Engineer: The target is a PAAR motif-containing protein: MAFAHRHGDVRNCGATTIVSGQGHVTVDGKLWAVEGDQNSHGGGALITSHAWLTINGRGVIVVGDHAAPDALCPIPPHCDPMAVGFSSLVDVA

The starting design is an 80-residue minibinder: SPRVVKMIIDVPTDEPSVITIPLPNGSTVEIIIDPGEGDPYRIRANGDLNDDDLKDIVEVEELESDDDDTLKLRIIIRLP

This is the structural model for those sequences.
């Protein structure tokens, strides 16, 4: 199950995702995150596990996708943030 | 082996958007939201697919939306 991670959805580091990589496609009222989207701590650019499904050329983000360190690294878990919040209105299988 | 993608998404009709799905045979399927030029969206395949094959891969249904400037789409993609 690969559910959509969106703007404002929580990561395991306590941050929320700030979607900036696309401004159009929403899932249940929140922008669907794409590769490179950062978090509210700063940094934490998301790394897609689904590069084959893109919105305007950027791979979509699903729950469980990892990210680059955020600005509070080296304090764990900020060095390996992960998408936790999601909507089940999208399942990328 | 078949992989099924299911989406309920909202897209604005005033800005262009493209959702792209590459297929194993090197073809791609594009769902194009193209504001201001007739139909609000279209489905295109680049590569060696005919229209009947495309209809078996991608199913799009427009759902009711309360916002005139937004399309609510249910999309099902069946990948071989």
């Amino acid at each position: 199950m690969a559910f959509a991670h969106r703007h404002g959805d929580v990561r395991n580091c306590g941050a929320t995702t700030i979607v900036s990589g696309q401004g159009h496609v929403t899932v249940d009222g929140k922008l669907w995150a794409v590769e490179g989207d950062q978090n509210s701590h700063g940094g934490g650019a998301l790394i897609t596990s689904h590069a084959w499904l893109t919105i305007n050329g950027r791979g979509v983000i699903v729950v469980g996708d990892h990210a680059a360190p955020d600005a509070l690294c080296p304090i764990p878990p900020h060095c390996d943030p992960m998408a936790v919040g999601f909507s089940s209105l999208v399942d990328v299988a | 082996s078949p992989r099924v993608v299911k989406m309920i998404i909202d897209v604005p009709t005033d800005e262009p958007s493209v959702i792209t799905i590459p297929l194993p045979n090197g073809s791609t399927v594009e769902i194009i939201i193209d504001p201001g030029e007739g139909d609000p969206y279209r489905i295109r395949a680049n590569g060696d697919l005919n229209d009947d094959d495309l209809k078996d891969i991608v199913e799009v249904e427009e759902l009711e939306s309360d916002d005139d400037d937004t399309l609510k789409l249910r999309i099902i993609i069946r990948l071989p």

How does it sit?

Analyst: All structures and binding effects here are model predictions, not experimental findings. The binder's first strand makes backbone hydrogen bonds with target Thr26, Leu89 and Asp91, and its second with Thr54 and Asn56. Its side chains meet target Val25, Trp32, Trp52, Leu53, Val90 and Val92, while the connecting loop touches His24.

Engineer: What do the binder replacements P2S and K6R do? Pro2 has no stable contact, and Lys6 pairs backbones with target Asp91.

Analyst: The design ranks about the same, so neither stays. Ser2 finds no steady partner, and Arg6 keeps a bond that needs no particular side chain.

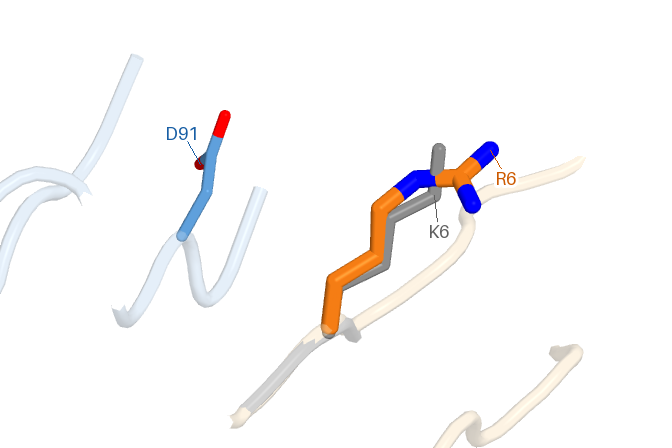
K6R beside target Asp91, with the old side chain gray, the new orange and the target blue. These views use one predicted model apiece and draw its polar contacts as dashes; the text goes by what most predictions agree on, which may be fewer bonds.

Engineer: And I9T with L79Q? Ile9 rests on target Val25, Leu79 on Trp52.

Analyst: That ranks far worse, with no reliable pose. Both replacements put polar groups at hydrophobic contacts, and either could be responsible.

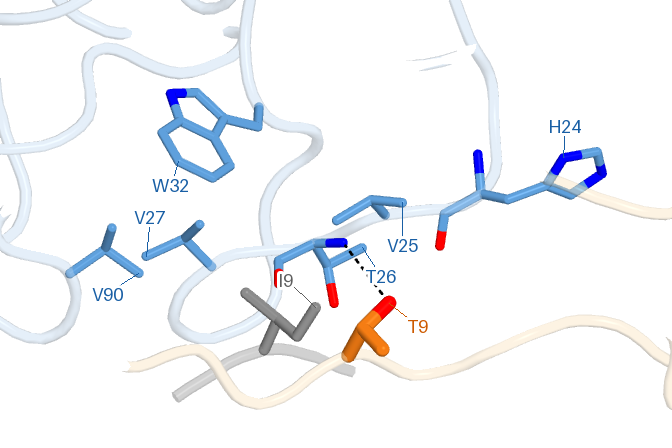
I9T with target Val25, Val27, Trp32 and Val90.

Engineer: What about I9Y and P22T, where the old residues touch target Val25 and Trp52, respectively?

Analyst: They are predicted to impair binding. Tyr9 also reaches target His24 and Thr22 adds a backbone bond to Trp52, but the first strand loses its pairing with Thr26, Leu89 and Asp91. Tyrosine's bulk may displace it.

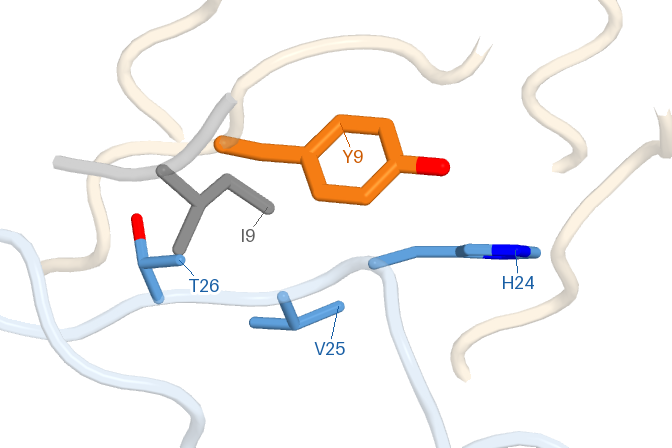
I9Y near target His24, Val25 and Thr26, with the old binder overlaid on the new pose.

Engineer: K6Y with E15I? Lys6 bonds to target Asp91's backbone, and Glu15 touches and hydrogen-bonds to His24.

Analyst: The ranking hardly moves, and both are dropped. Tyr6 keeps the backbone bond, and Ile15 touches His24 without bonding, suggesting glutamate's bond is dispensable.

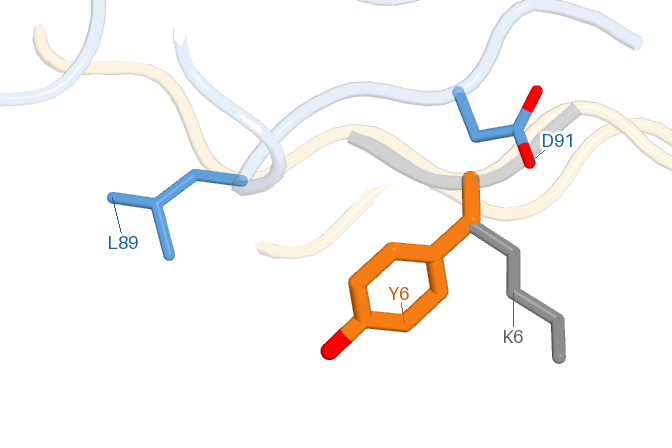
K6Y beside target Leu89 and Asp91.

Engineer: How about V4N and I19F? Val4 only grazes target Asp91 and Ala93, as Ile19 does Leu53, Thr54 and Ile55.

Analyst: This ranks better and becomes the best design so far. Asn4 pairs backbones with target Ala93, and Phe19 reaches Val25 and Ile55, although Val18's bonds to Asn56 disappear. The ring probably fills hydrophobic space, but either replacement may contribute.

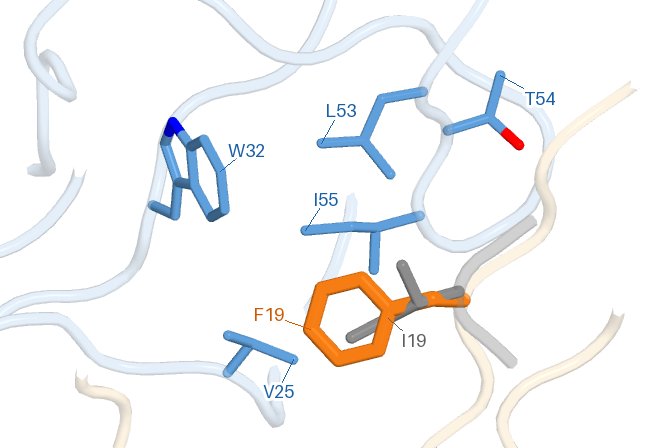
I19F among target Val25, Trp32, Leu53 and Ile55.

Engineer: From there, M7F and V11M? Met7 contacts target Val90, and Val11 contacts Val25.

Analyst: The pair is predicted to diminish binding sharply, and no dependable pose emerges. A rigid ring or a longer side chain may crowd the first strand.

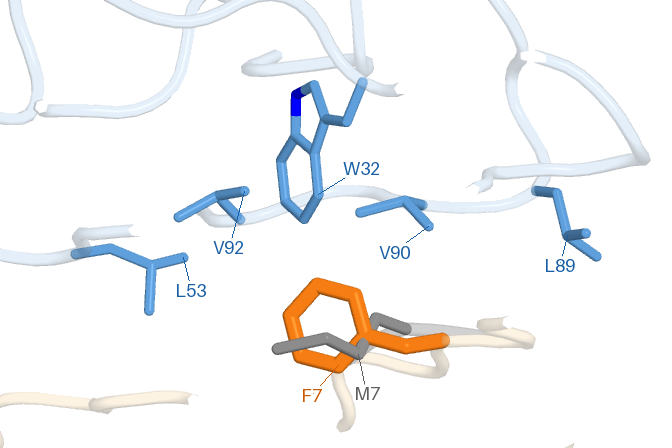
M7F amid target Trp32, Leu53, Val90 and Val92.

Engineer: Take I8V, S17A and F19I. Ile8 touches and pairs with target Leu89, Ser17 brushes His24 and Val25, and Phe19 lies against Val25 and Ile55.

Analyst: They rank far worse. Ala17 gains contact with target His24, but Val8 keeps only its backbone bond and Ile19 scarcely reaches the target. Lost hydrophobic packing is the likely cost.

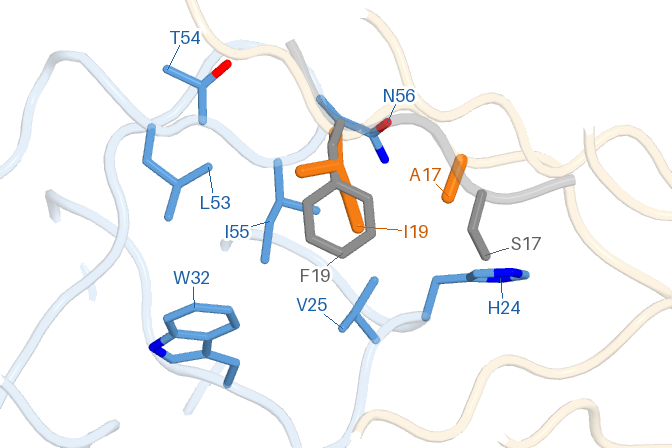
F19I and S17A with target His24, Val25 and Ile55.

Engineer: What of N4D, V18F and L79M? Asn4 bonds to target Ala93, Val18 skims Thr54 through Asn56, and Leu79 touches Trp52.

Analyst: The design ranks worse. Phe18 adds little and Met79 retains its contact, while Asp4 loses the backbone bond. Its negative charge may be unwelcome near target Asp91.

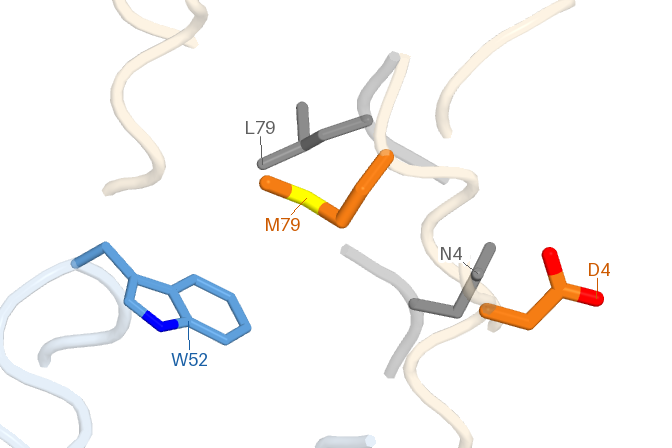
N4D and L79M, shown with target Trp52.

Engineer: V5I with D10S? Val5 nestles against target Trp52, Leu53 and Val92, and Asp10 pairs with Thr26.

Analyst: These are predicted to impair binding. Ser10 keeps the pairing, but Ile5 loses target Leu53, and backbone bonds to Ala93, His24 and Thr54 vanish. Isoleucine may be too large here.

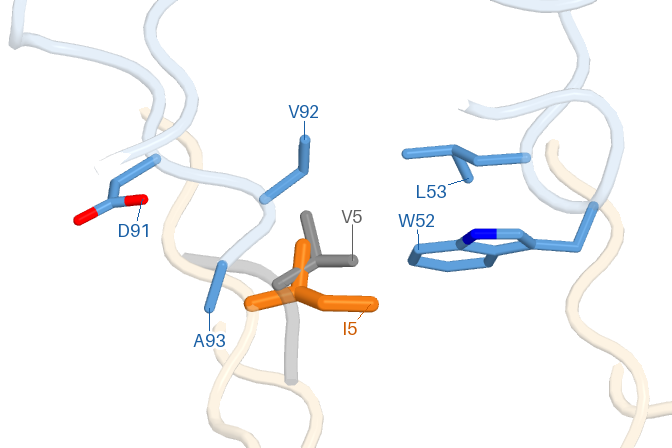
V5I against target Trp52, Leu53 and Val92.

Engineer: Consider K6R, E15G and S17A. Lys6 pairs with target Asp91, Glu15 bonds to His24, and Ser17 grazes His24 and Val25.

Analyst: They are predicted to boost binding greatly, giving the best design so far. Arg6 keeps its pairing, Gly15 nearly leaves target His24, and Ala17 settles against it. Binder Asp14's backbone now bonds to His24, and those of Pro16 and Val18 to Asn56. Since K6R changed little earlier, the smaller residues probably help by letting the loop resettle.

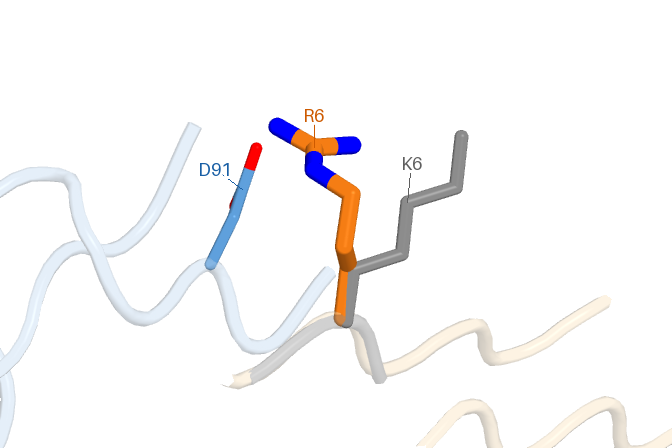
K6R next to target Asp91.

Engineer: On that design, N4F, G15I and F19Q? Asn4 pairs with target Ala93, Gly15 hardly meets His24, and Phe19 now contacts Val25, Trp32 and Ile55.

Analyst: The result ranks far worse and has no trustworthy pose. Polar glutamine in a hydrophobic patch is a plausible cause, though the other replacements could share the blame.

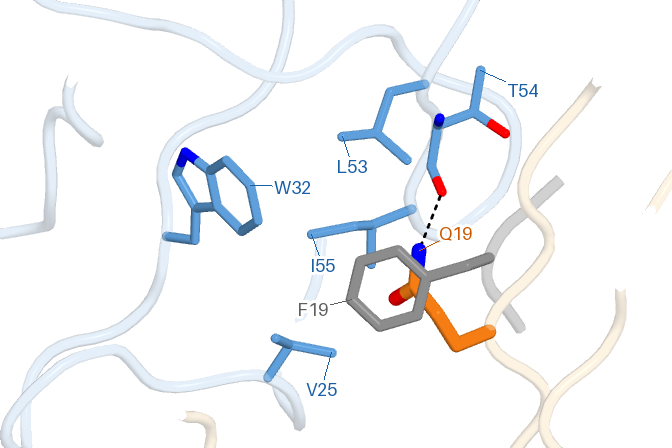
F19Q among target Val25, Trp32 and Ile55.

Engineer: And V11M with A17E? Val11 now just brushes target His24 and Val25, while Ala17 rests on His24.

Analyst: That ranks worse. Both new residues contact target His24 and Val25, and Glu17 reaches Ile55, yet backbone bonds to Asn56 are lost. The added bulk may push the loop away.

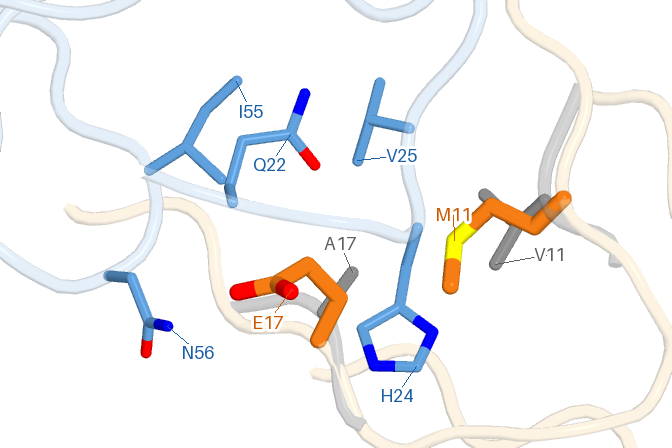
A17E and V11M around target His24, Val25, Ile55 and Asn56.

Engineer: P16I and L79I? Pro16's backbone bonds to target Asn56, and Leu79 touches Trp52.

Analyst: They are predicted to improve binding, making this the best design so far. Ile16's backbone bonds to target His24 instead, Ile79 has no lasting contact, and Arg6 gains a bond to Ser88's backbone. Removing proline may relax the loop, but other contacts are lost and the gain has no clear explanation.

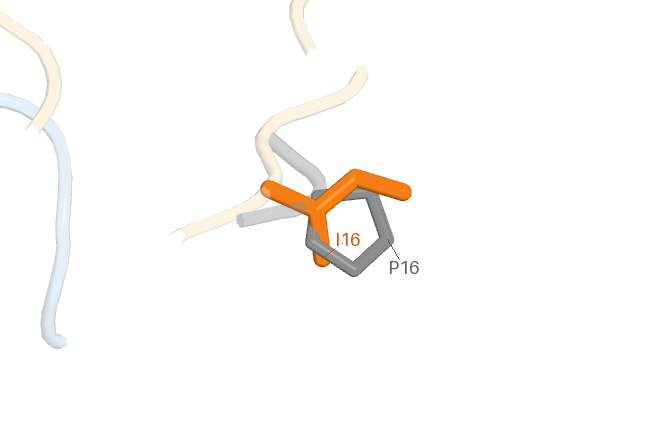
P16I, with no target residue near enough to draw.

Engineer: What about V18I, I21V and D68P? Val18 pairs with target Asn56, Ile21 touches Leu53, and Asp68 has no stable contact.

Analyst: Predicted binding is essentially unchanged, so none is kept. Ile18 preserves the backbone bonds, Val21 trades target Leu53 for Trp52, and Pro68 stays unengaged. Conservative replacements seem tolerated at 18 and 21.

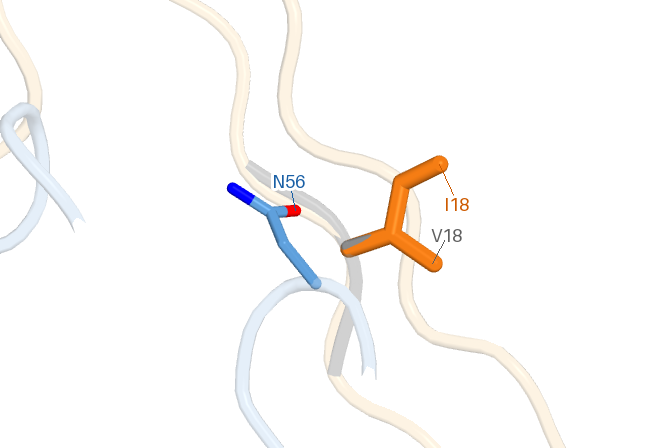
V18I beside target Asn56.

Engineer: I8L with F19W? Ile8 touches and pairs with target Leu89, and Phe19 meets Val25, Trp32 and Ile55.

Analyst: This design ranks far worse. Leu8 retains both interactions, while Trp19 loses target Trp32. Tryptophan may be oversized, or leucine less suited to the strand; the contacts scarcely explain so large a drop.

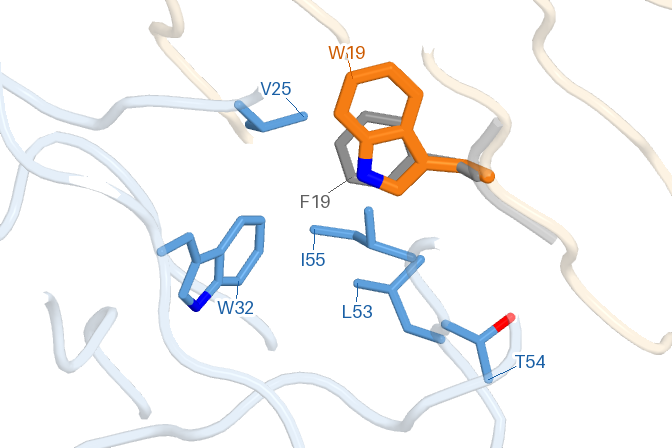
F19W among target Val25, Trp32 and Ile55.

Engineer: And M7F with I9L? Met7 lies against target Trp32 and Val90, Ile9 against Val25.

Analyst: Together they are predicted to impair binding severely. Phe7 swaps target Trp32 for Leu53 and Leu9 adds Trp32, but Val5 loses Leu53 and Ile8 stops packing against Leu89. Both designs with M7F fare badly, implicating the ring without isolating it.

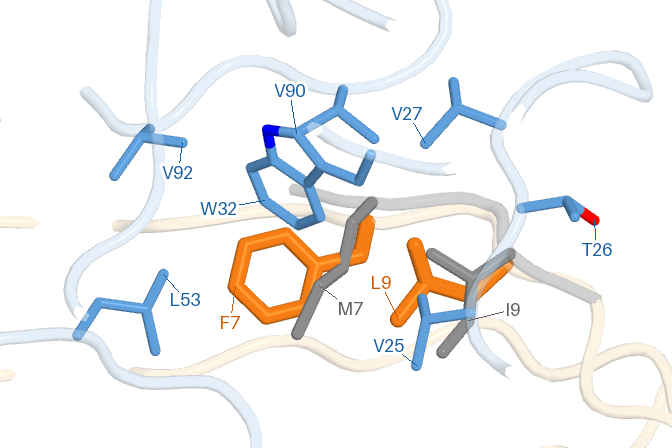
I9L and M7F with target Val25, Trp32, Leu53 and Val90.

Engineer: Which design is best overall?

Analyst: The one carrying V4N, K6R, E15G, P16I, S17A, I19F and L79I, which ranks far better than the start and has a confidently predicted interface: SPRNVRMIIDVPTDGIAVFTIPLPNGSTVEIIIDPGEGDPYRIRANGDLNDDDLKDIVEVEELESDDDDTLKLRIIIRIP

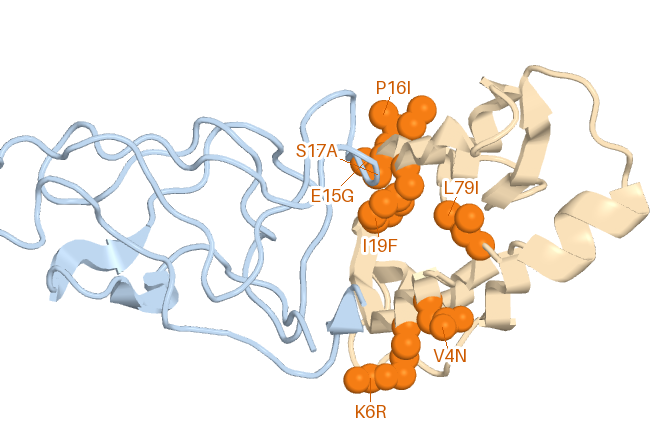
The final complex, with the target pale blue, the binder pale orange and changed side chains as orange spheres.

Engineer: So what does this target want?

Analyst: The predictions favor two strands pairing backbones with the target: binder positions 4, 6, 8 and 10 with Ala93, Asp91, Leu89 and Thr26, and positions 18 and 20 with Asn56 and Thr54. Position 6 accepts varied side chains.

They also favor closely fitted hydrophobic residues: Val5 against target Trp52, Leu53 and Val92, Met7 against Trp32 and Val90, Ile8 against Leu89, Ile9 against Val25, and Phe19 against Val25, Trp32 and Ile55. Near target His24, they prefer small residues at binder positions 15 and 17, with isoleucine at 16.

Although the replacements come in groups, the predictions argue against polar residues at 9 or 19, aromatic rings at 7 or 9, shrinking or enlarging Phe19, and bulk that gains contacts at the expense of backbone pairing.